# Fitting a helical minibinder to an AsnC-type protein

How do you cover a greasy patch without stranding the polar groups around it? On this HTH AsnC-type domain-containing protein, leucines, isoleucines and a phenylalanine lie between an acidic helix and a strand whose backbone offers hydrogen bonds. A binder has to negotiate all of these at once.

Every structure and binding outcome here comes from computer prediction, not from the lab.

Target sequence: MPKLDNFDLAILAALQDDARATNVEIAERVNLSPSPCLRRIRMLEQAGIIRGYRADIDRRALGLELTVFVAFKVAHHTREHAQAFQQALQDLPEVVGCYMISGHSDFMAEVVVENLAAYEALLTDKLLVLPHVTDIQSNFAIRSVKTGGPLKLPSLKE

Starting binder: HKLTEEEKEEIYEQKKRILRNQEEQFLEYLEEDGDGEIDEEQVEYVEEWFERVMERIAERLEEE

Folding the sequences together gives this model.
Amino acid sequence: MPKLDNFDLAILAALQDDARATNVEIAERVNLSPSPCLRRIRMLEQAGIIRGYRADIDRRALGLELTVFVAFKVAHHTREHAQAFQQALQDLPEVVGCYMISGHSDFMAEVVVENLAAYEALLTDKLLVLPHVTDIQSNFAIRSVKTGGPLKLPSLKE
Amino acid sequence: HKLTEEEKEEIYEQKKRILRNQEEQFLEYLEEDGDGEIDEEQVEYVEEWFERVMERIAERLEEE
């Protein structure tokens, strides 16, 4: 893991605040000249510390009014069963996140759709036919409280 | 490999259990979204969905 310094962390903080900030604006904020600032940003990108940039889109503005957290149990006869399930789930565009989790269920997915009828269709046509699924639990988000929050960046010693 | 009648029965019952859980969760969501109330039309919608999907599963199992 590459070792980050305070300039690197300040650059990451600036980008989390405004990813559209220009190189000059970021450099000024973190007390670097533009050339070394740009070089550090490129290194953070190449190292995979910055994985990319994307717009943070308001789901409701697009009519995507329902978020469902879906827990799956998968028959664990082989690792191939879990891998087939994961690949099939990854291919669903309505799934915006998925984790293998500890506890009663094996996977937790965040599903975003227009409404309950759309979720019913997704469940019927896609989720129920996922390979090796033995249980599905759906928890509907009633209200968003905090989503997509910025990472709390670590503090460097001295 | 062609499914035996016993295997078809097991798959059918597994899907039925999953769908019963979903039916309950849909009704619970509708009640919560409706501020503690759910009307007869909403219940009928979910129940008809359940029946429709189970019928489709049975048809698919008869095909293979």
């Amino acid at each position: 893991m590459p070792k980050l310094d305070n300039f690197d962390l300040a650059i990451l903080a600036a980008l989390q605040d405004d990813a559209r900030a220009t190189n000059v604006e970021i450099a000024e904020r973190v007390n670097l000249s533009p050339s070394p600032c740009l070089r550090r940003i490129r290194m953070l990108e190449q190292a995979g510390i910055i994985r990319g940039y994307r717009a943070d889109i308001d789901r409701r503005a697009l009519g995507l009014e329902l978020t469902v957290f879906v827990a799956f149990k998968v028959a664990h006869h082989t690792r191939e069963h879990a891998q087939a399930f994961q690949q099939a789930l990854q291919d669903l565009p309505e799934v915006v996140g998925c984790y293998m989790i500890s506890g009663h269920s094996d996977f937790m997915a965040e599903v975003v759709v227009e409404n309950l009828a759309a979720y019913e269709a997704l469940l019927t046509d896609k989720l129920l036919v996922l390979p090796h699924v033995t249980d599905i639990q759906s928890n509907f988000a009633i209200r968003s409280v905090k989503t997509g929050g910025p990472l709390k960046l670590p503090s460097l010693k001295e | 490999h062609k499914l035996t009648e016993e295997e078809k029965e097991e798959i059918y019952e597994q899907k039925k259990r999953i769908l019963r859980n979903q039916e309950e969760q849909f009704l619970e969501y509708l009640e919560e979204d409706g501020d503690g109330e759910i009307d007869e039309e909403q219940v009928e919608y979910v129940e008809e969905w359940f029946e429709r999907v189970m019928e489709r599963i049975a048809e698919r199992l008869e095909e293979e």

Each variant is built on the running best, initially this starting design. Edits always belong to the 64-residue binder, and every residue numbered 66 or higher belongs to the target.

## Q25G+Y29N+R56Q

On binder helix 1, Gln25 hydrogen-bonds to Gln137 and the Ser138 backbone, while Tyr29 nestles among Leu66, Leu116, Phe140 and Ile142. On helix 2, Arg56 forms a salt bridge with Asp125. True or false: these edits would favor binding.

Result: False; they are predicted to disfavor it strongly. No reliable bound arrangement emerges, perhaps because polar and hydrophobic contacts are stripped together.

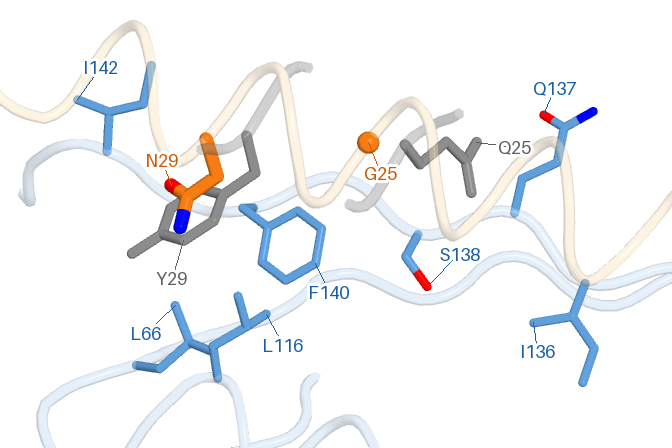
Y29N and Q25G, with old side chains gray and new orange, near target Leu116, Ser138 and Phe140 in blue. These views use one predicted model apiece and draw its polar contacts as dashes; the text follows the consensus of the predictions, so the two can differ.

## Q22R+W49T+R56A

Gln22 hydrogen-bonds to Ser138 and the Ile136 backbone. Trp49, on helix 2, lies against Glu120 and Leu123 and bonds to Thr124, while Arg56 pairs with Asp125. Does replacing them tend to improve or spoil binding?

Result: It tends to spoil predicted binding badly. The binder cannot be placed with confidence. Arginine may crowd the strand, and threonine probably covers too little of tryptophan's footprint.

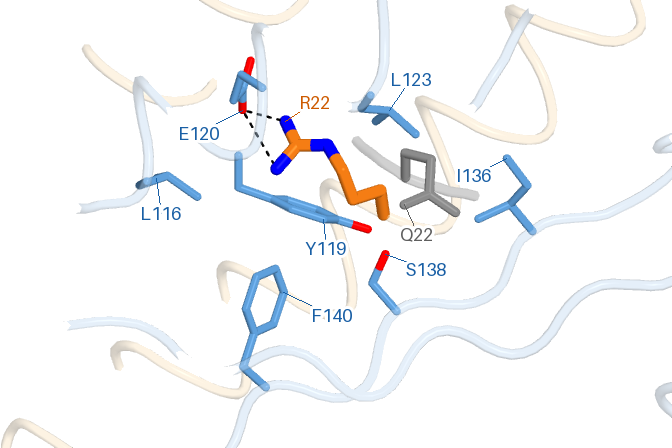
Q22R beside target Leu123, Ile136 and Ser138.

## K15Y+F26R+E32H

Along helix 1, Lys15 bonds to the Leu128 backbone, Phe26 presses against Leu116, Tyr119, Glu120, Leu123 and Phe140, and Glu32 grazes Ile142. Would I regret ordering this variant?

Result: Not really; predicted binding is about the same, so the edits are not kept. Tyr15 retains the backbone bond and leans on Leu128, His32 meets Ile142, and Arg26 makes only glancing contact. Gains and losses may cancel.

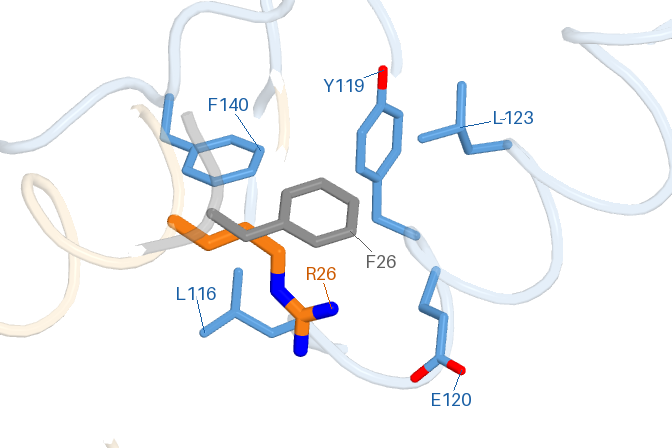
F26R among target Leu116, Glu120 and Phe140.

## L19Q+E32W+Y45L

Leu19 rests on Leu128, Glu32 brushes Ile142, and Tyr45 on helix 2 hydrogen-bonds to Glu120. Is it correct to say that this variant outperforms the running best?

Result: Incorrect; it is predicted to underperform. Its placement is uncertain, but leucine cannot supply tyrosine's hydrogen bond, and polar glutamine may suit Leu128 poorly.

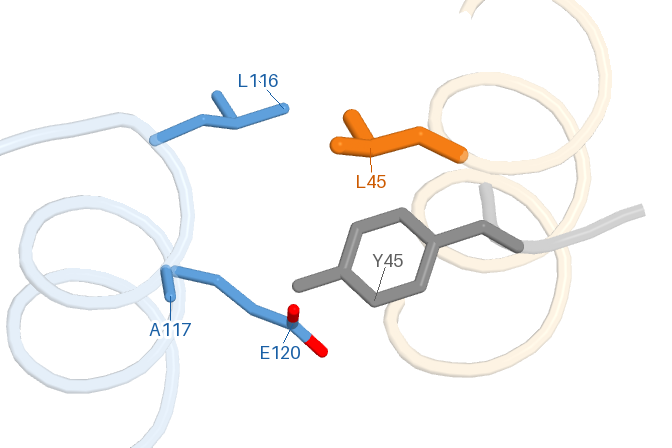
Y45L near target Leu116, Ala117 and Glu120.

## Q14S+K15F+Y29F

Gln14 touches Thr134, Lys15 bonds to the Leu128 backbone, and Tyr29 occupies the patch around Phe140. Is binding preserved in this variant?

Result: No, predicted binding is reduced. Losing the lysine's amine or the tyrosine's hydroxyl could matter, but there is no dependable structure to explain the drop.

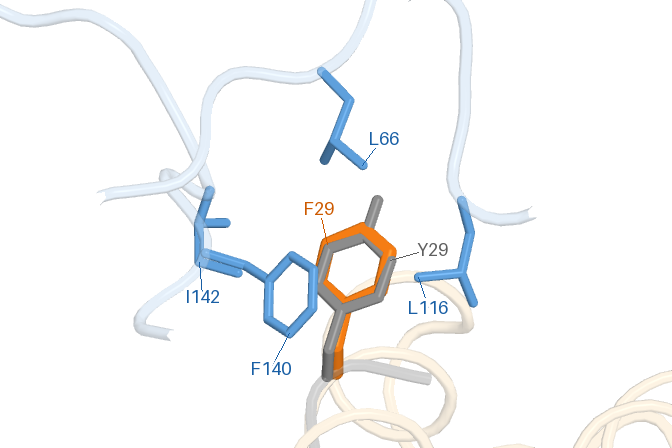
Y29F among target Leu66, Leu116, Phe140 and Ile142.

## F26I+V53S

Phe26 spans the target helix and Phe140, while Val53 on binder helix 2 sits against Thr124. True or false: these edits would favor binding.

Result: True, by a large predicted margin, and this becomes the running best. Ile26 keeps Leu116, Glu120 and Phe140, and Ser53 adds a hydrogen bond to Thr124. Lys15 and Ile57 now pack against Leu128, and Trp49 bonds to the Glu120 backbone. The smaller side chains may together let both helices settle more snugly.

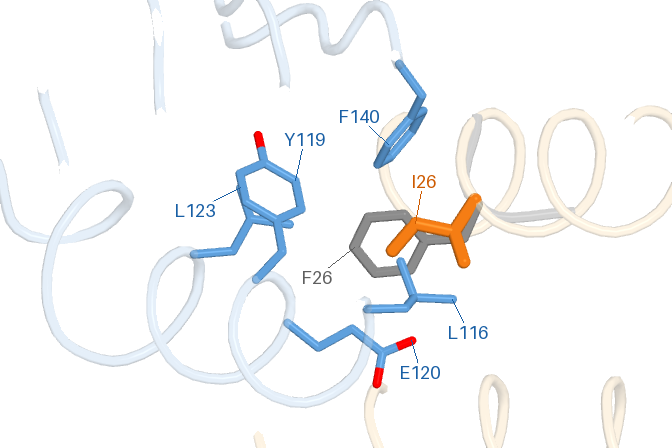
F26I beside target Leu116, Glu120 and Phe140.

## Y29W+L30A

Tyr29 covers the patch from Leu66 to Ile142, and neighboring Leu30 touches Leu116. Do these edits tend to improve or spoil binding?

Result: They tend to spoil predicted binding. Trp29 misses Ile142 despite its size, and Ala30 makes no lasting contact, which suggests poorer hydrophobic coverage.

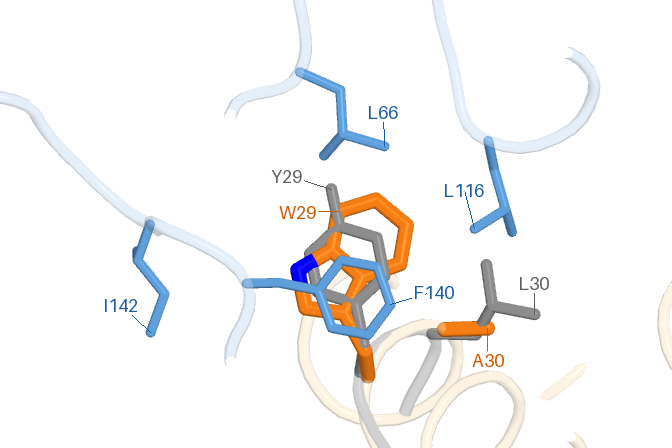
Y29W and L30A near target Leu66, Leu116, Phe140 and Ile142.

## L19I+R56N

Leu19 contacts Leu128, and Arg56 offsets the charge of Asp125. Would I regret ordering this pair?

Result: Probably; computed binding gets worse. Ile19 still reaches Leu128, but Lys15 and Ile57 stop packing there. Asn56 trades the salt bridge for contact with Thr124. Either loss could contribute.

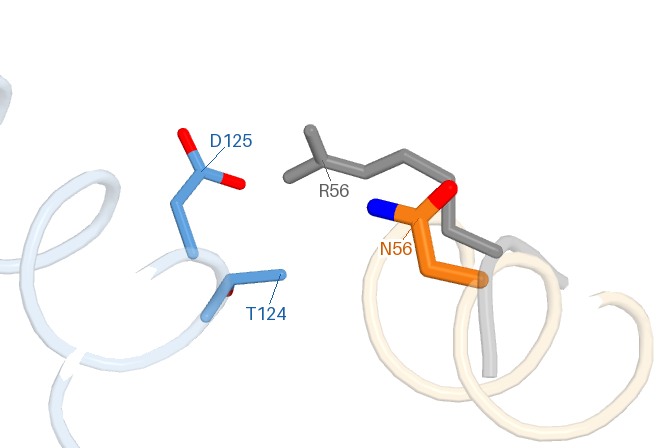
R56N beside target Thr124 and Asp125.

## N21D+L30A+E32D

Asn21 on helix 1 hydrogen-bonds to Gln137 and the Ile136 backbone. Leu30 meets Leu116, and Glu32 skims Ile142. Is it correct to say that this variant outperforms the running best?

Result: Incorrect; it is expected to bind less well. Asp21 loses those bonds and sits near Asp135, where the like charges probably repel. Neither Ala30 nor Asp32 holds on to the target.

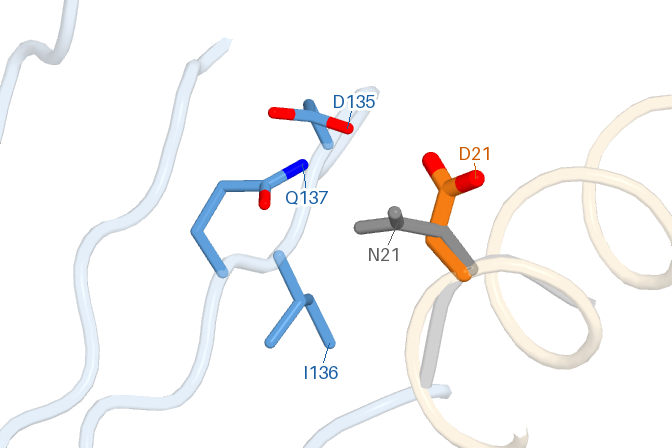
N21D near target Asp135, Ile136 and Gln137.

## Q14D+K15R+V46A

Lys15 both bonds to and lies against Leu128. Gln14 only brushes Val133 and Thr134, as Val46 does Glu120. Is binding preserved here?

Result: No, predicted binding falls sharply. Arg15 merely grazes Leu128 and Val129, while Asp14 and Ala46 are disengaged. Arg17 gains a salt bridge to Asp135, but Asn21 loses its strand bonds, apparently a poor exchange.

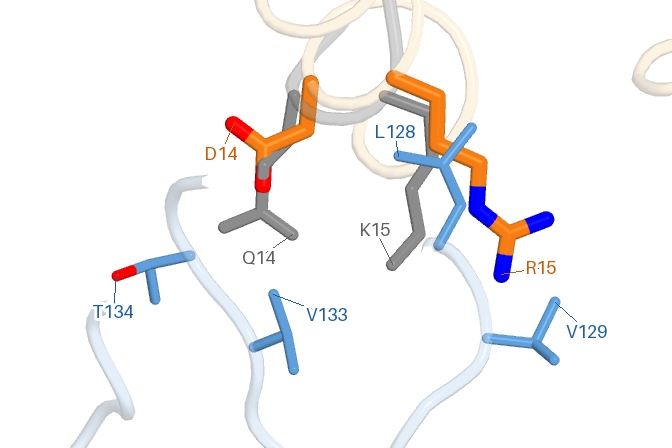
K15R and Q14D near target Leu128, Val129, Val133 and Thr134.

## Q14F+I18K+Y45W

Ile18 on helix 1 tucks between Leu128 and the strand from Thr134 to Ile136. Gln14 lightly touches Val133 and Thr134, and Tyr45 bonds to Glu120. True or false: these edits would favor binding.

Result: False; modelled binding is far worse, with no convincing complex. Burying a charge in Ile18's place is a plausible cause, though the new aromatic rings could also interfere.

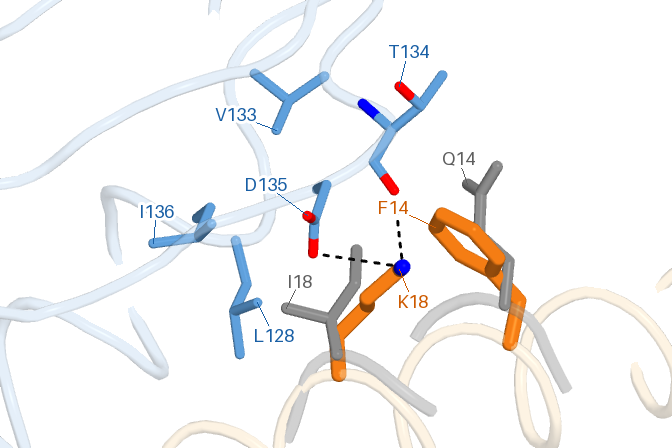
I18K and Q14F near target Leu128, Thr134 and Ile136.

## I18S+I26V

Ile18 bridges Leu128 and the strand, while Ile26 contacts Leu116, Glu120 and Phe140. Does trimming both tend to improve or spoil binding?

Result: It tends to spoil it severely in the prediction. Ser18 bonds to Asp135 and the Ile136 backbone but leaves Leu128, and Val26 retains only Phe140. The new hydrogen bonds seem unable to repay the lost packing.

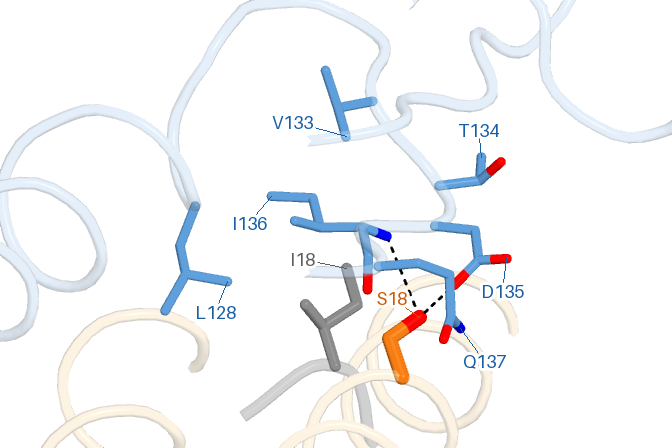
I18S beside target Leu128, Asp135 and Ile136.

## K15H+L19P+L30E

Lys15 and Leu19 both engage Leu128, and Leu30 rests on Leu116. Is this a variant I'd regret ordering?

Result: Probably; predicted binding gets much worse, and the binder finds no clear seat. Proline may distort helix 1, while glutamate is an unlikely partner for greasy Leu116.

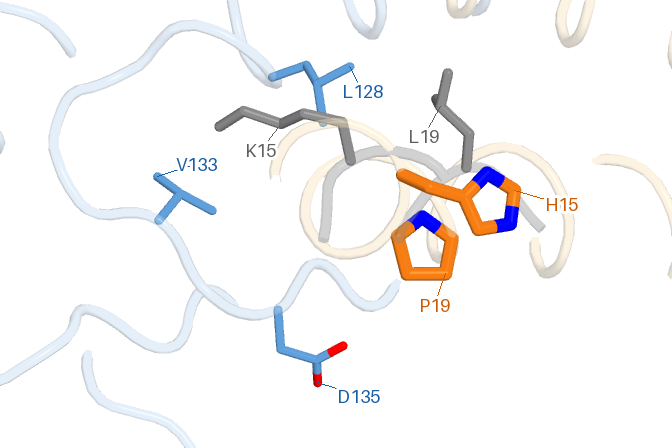
L19P and K15H, overlaid on the earlier design's pose, near target Leu128, Val133 and Asp135.

## Q25V+Y45R+R56Q

Gln25 bonds to Gln137 and the Ser138 backbone, Tyr45 bonds to Glu120, and Arg56 pairs with Asp125. Is it correct to say that this variant outperforms the running best?

Result: Correct; it is predicted to bind better, and all three edits carry forward. Arg45 forms a salt bridge with Glu120 and touches Ala117. Val25 lies against Ser138 and Phe140, while Gln22 takes over the Ser138 backbone bond. These gains may outweigh Asn21's lost strand bonds and Gln56's faint contact with Asp125.

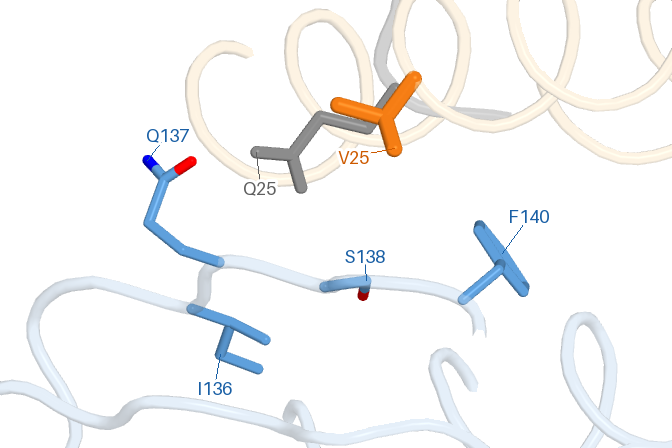
Q25V beside target Gln137, Ser138 and Phe140.

## R45A+W49K+S53H

Arg45 pairs with Glu120, Trp49 covers Glu120 and Leu123, and both Trp49 and Ser53 bond to Thr124. Is binding preserved after these edits?

Result: No, it is predicted to drop steeply. No trustworthy complex results, possibly because helix 2 gives up its large ring and its polar partners at once.

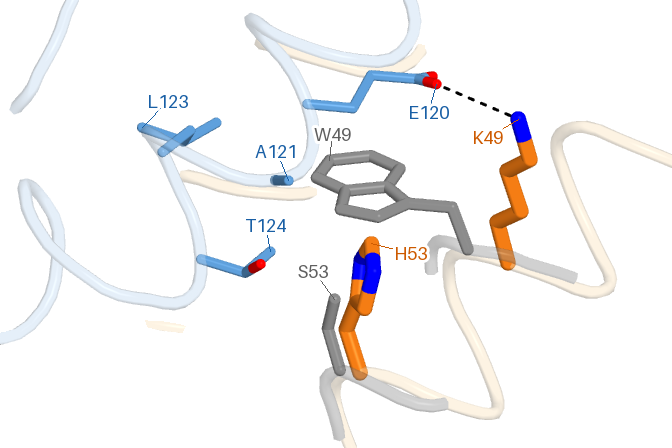
W49K and S53H near target Glu120, Leu123 and Thr124.

## Q22R+Y29V+E32K

Gln22 bonds to the backbone of Ile136 and Ser138, Tyr29 fills the hydrophobic patch, and Glu32 grazes Ile142. True or false: these edits would favor binding.

Result: False; they strongly disfavor computed binding, leaving the binder's position unresolved. Arginine may again be too long at position 22, and valine too short at 29.

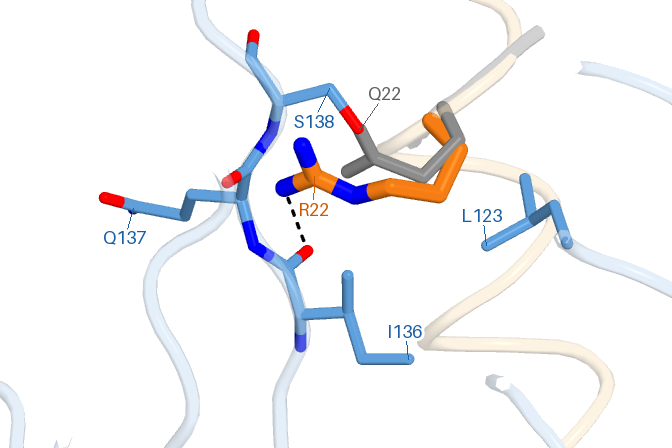
Q22R near target Leu123, Ile136, Gln137 and Ser138.

## I26W+Y29I+W49K

Ile26 and Tyr29 share Leu116 and Phe140, while Trp49 lies along the target helix. Does this combination tend to improve or spoil binding?

Result: It tends to spoil predicted binding greatly, and no credible arrangement appears. Tryptophan may overfill position 26 just as 29 and 49 lose their aromatic surfaces.

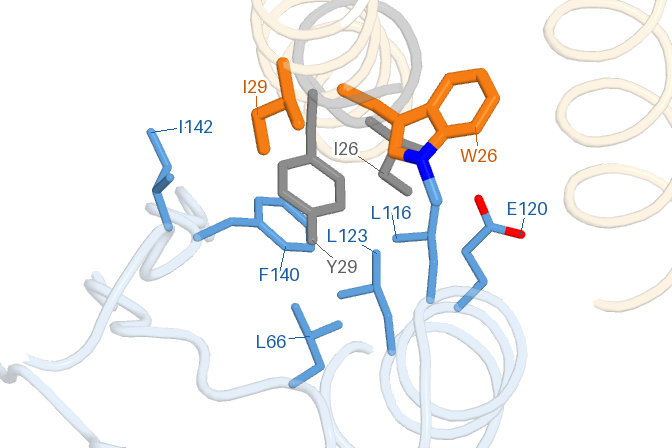
I26W and Y29I among target Leu116, Leu123, Phe140 and Ile142.

## Q22N+V25Q+D33M

Gln22 hydrogen-bonds along the strand, Val25 touches Ser138 and Phe140, and Asp33 has no consistent target partner. Would I regret ordering this variant?

Result: No, predicted binding improves, and it becomes the running best. Asn22 bonds to Ser138 and the Ile136 backbone, while the restored Gln25 reclaims the Ser138 backbone. Met33 and Glu32 settle against Ile142, and Leu19 reaches Leu123. The likely benefit is wider hydrophobic coverage with the strand still hydrogen-bonded.

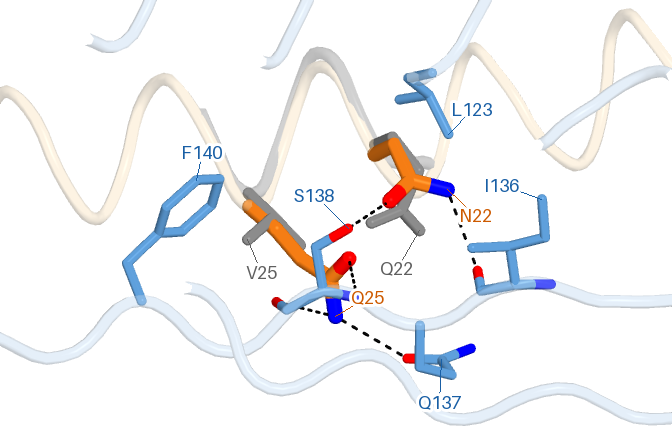
Q22N and V25Q beside target Ile136, Gln137 and Ser138.

## The design with Q22N+F26I+D33M+Y45R+V53S+R56Q

That last variant is the overall best. Its interface is confidently modelled, and it is predicted to bind far better than the start.

Final sequence: HKLTEEEKEEIYEQKKRILRNNEEQILEYLEEMGDGEIDEEQVERVEEWFERSMEQIAERLEEE

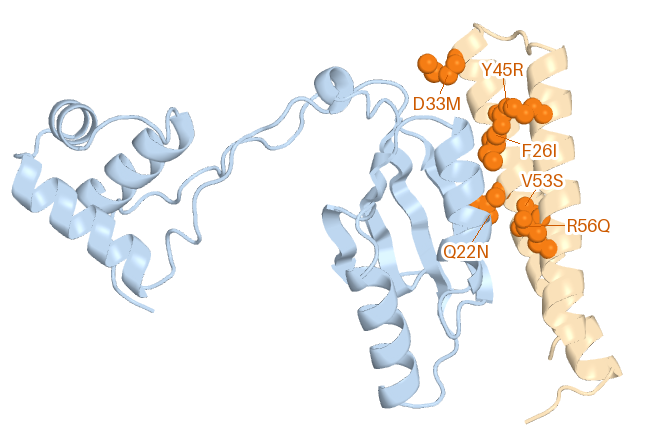
The whole final complex, with the target pale blue, the binder pale orange and side chains that differ from the start as orange spheres.

## What this target wants

Because the edits came in groups, preferences at individual positions are inferences. On binder helix 1, the predictions favor a hydrophobic stripe: Ile18 and Leu19 by target Leu128, medium-sized Ile26 with Tyr29 and Leu30 around Leu116 and Phe140, and Met33 at Ile142. Alongside it, they favor neutral amides at 22 and 25 to hydrogen-bond with the target strand, and a donor such as Lys15 for the Leu128 backbone.

On helix 2, they favor the broad ring of Trp49, a small hydroxyl at 53 facing Thr124, and a positive charge at 45 facing Glu120. The salt bridge from position 56 appears dispensable when other contacts compensate.

The predictions disfavor combinations that shrink or charge position 18, replace Tyr29, Leu30 or Trp49, put arginine at 22, bring an acid close to target Asp135, or place proline within helix 1.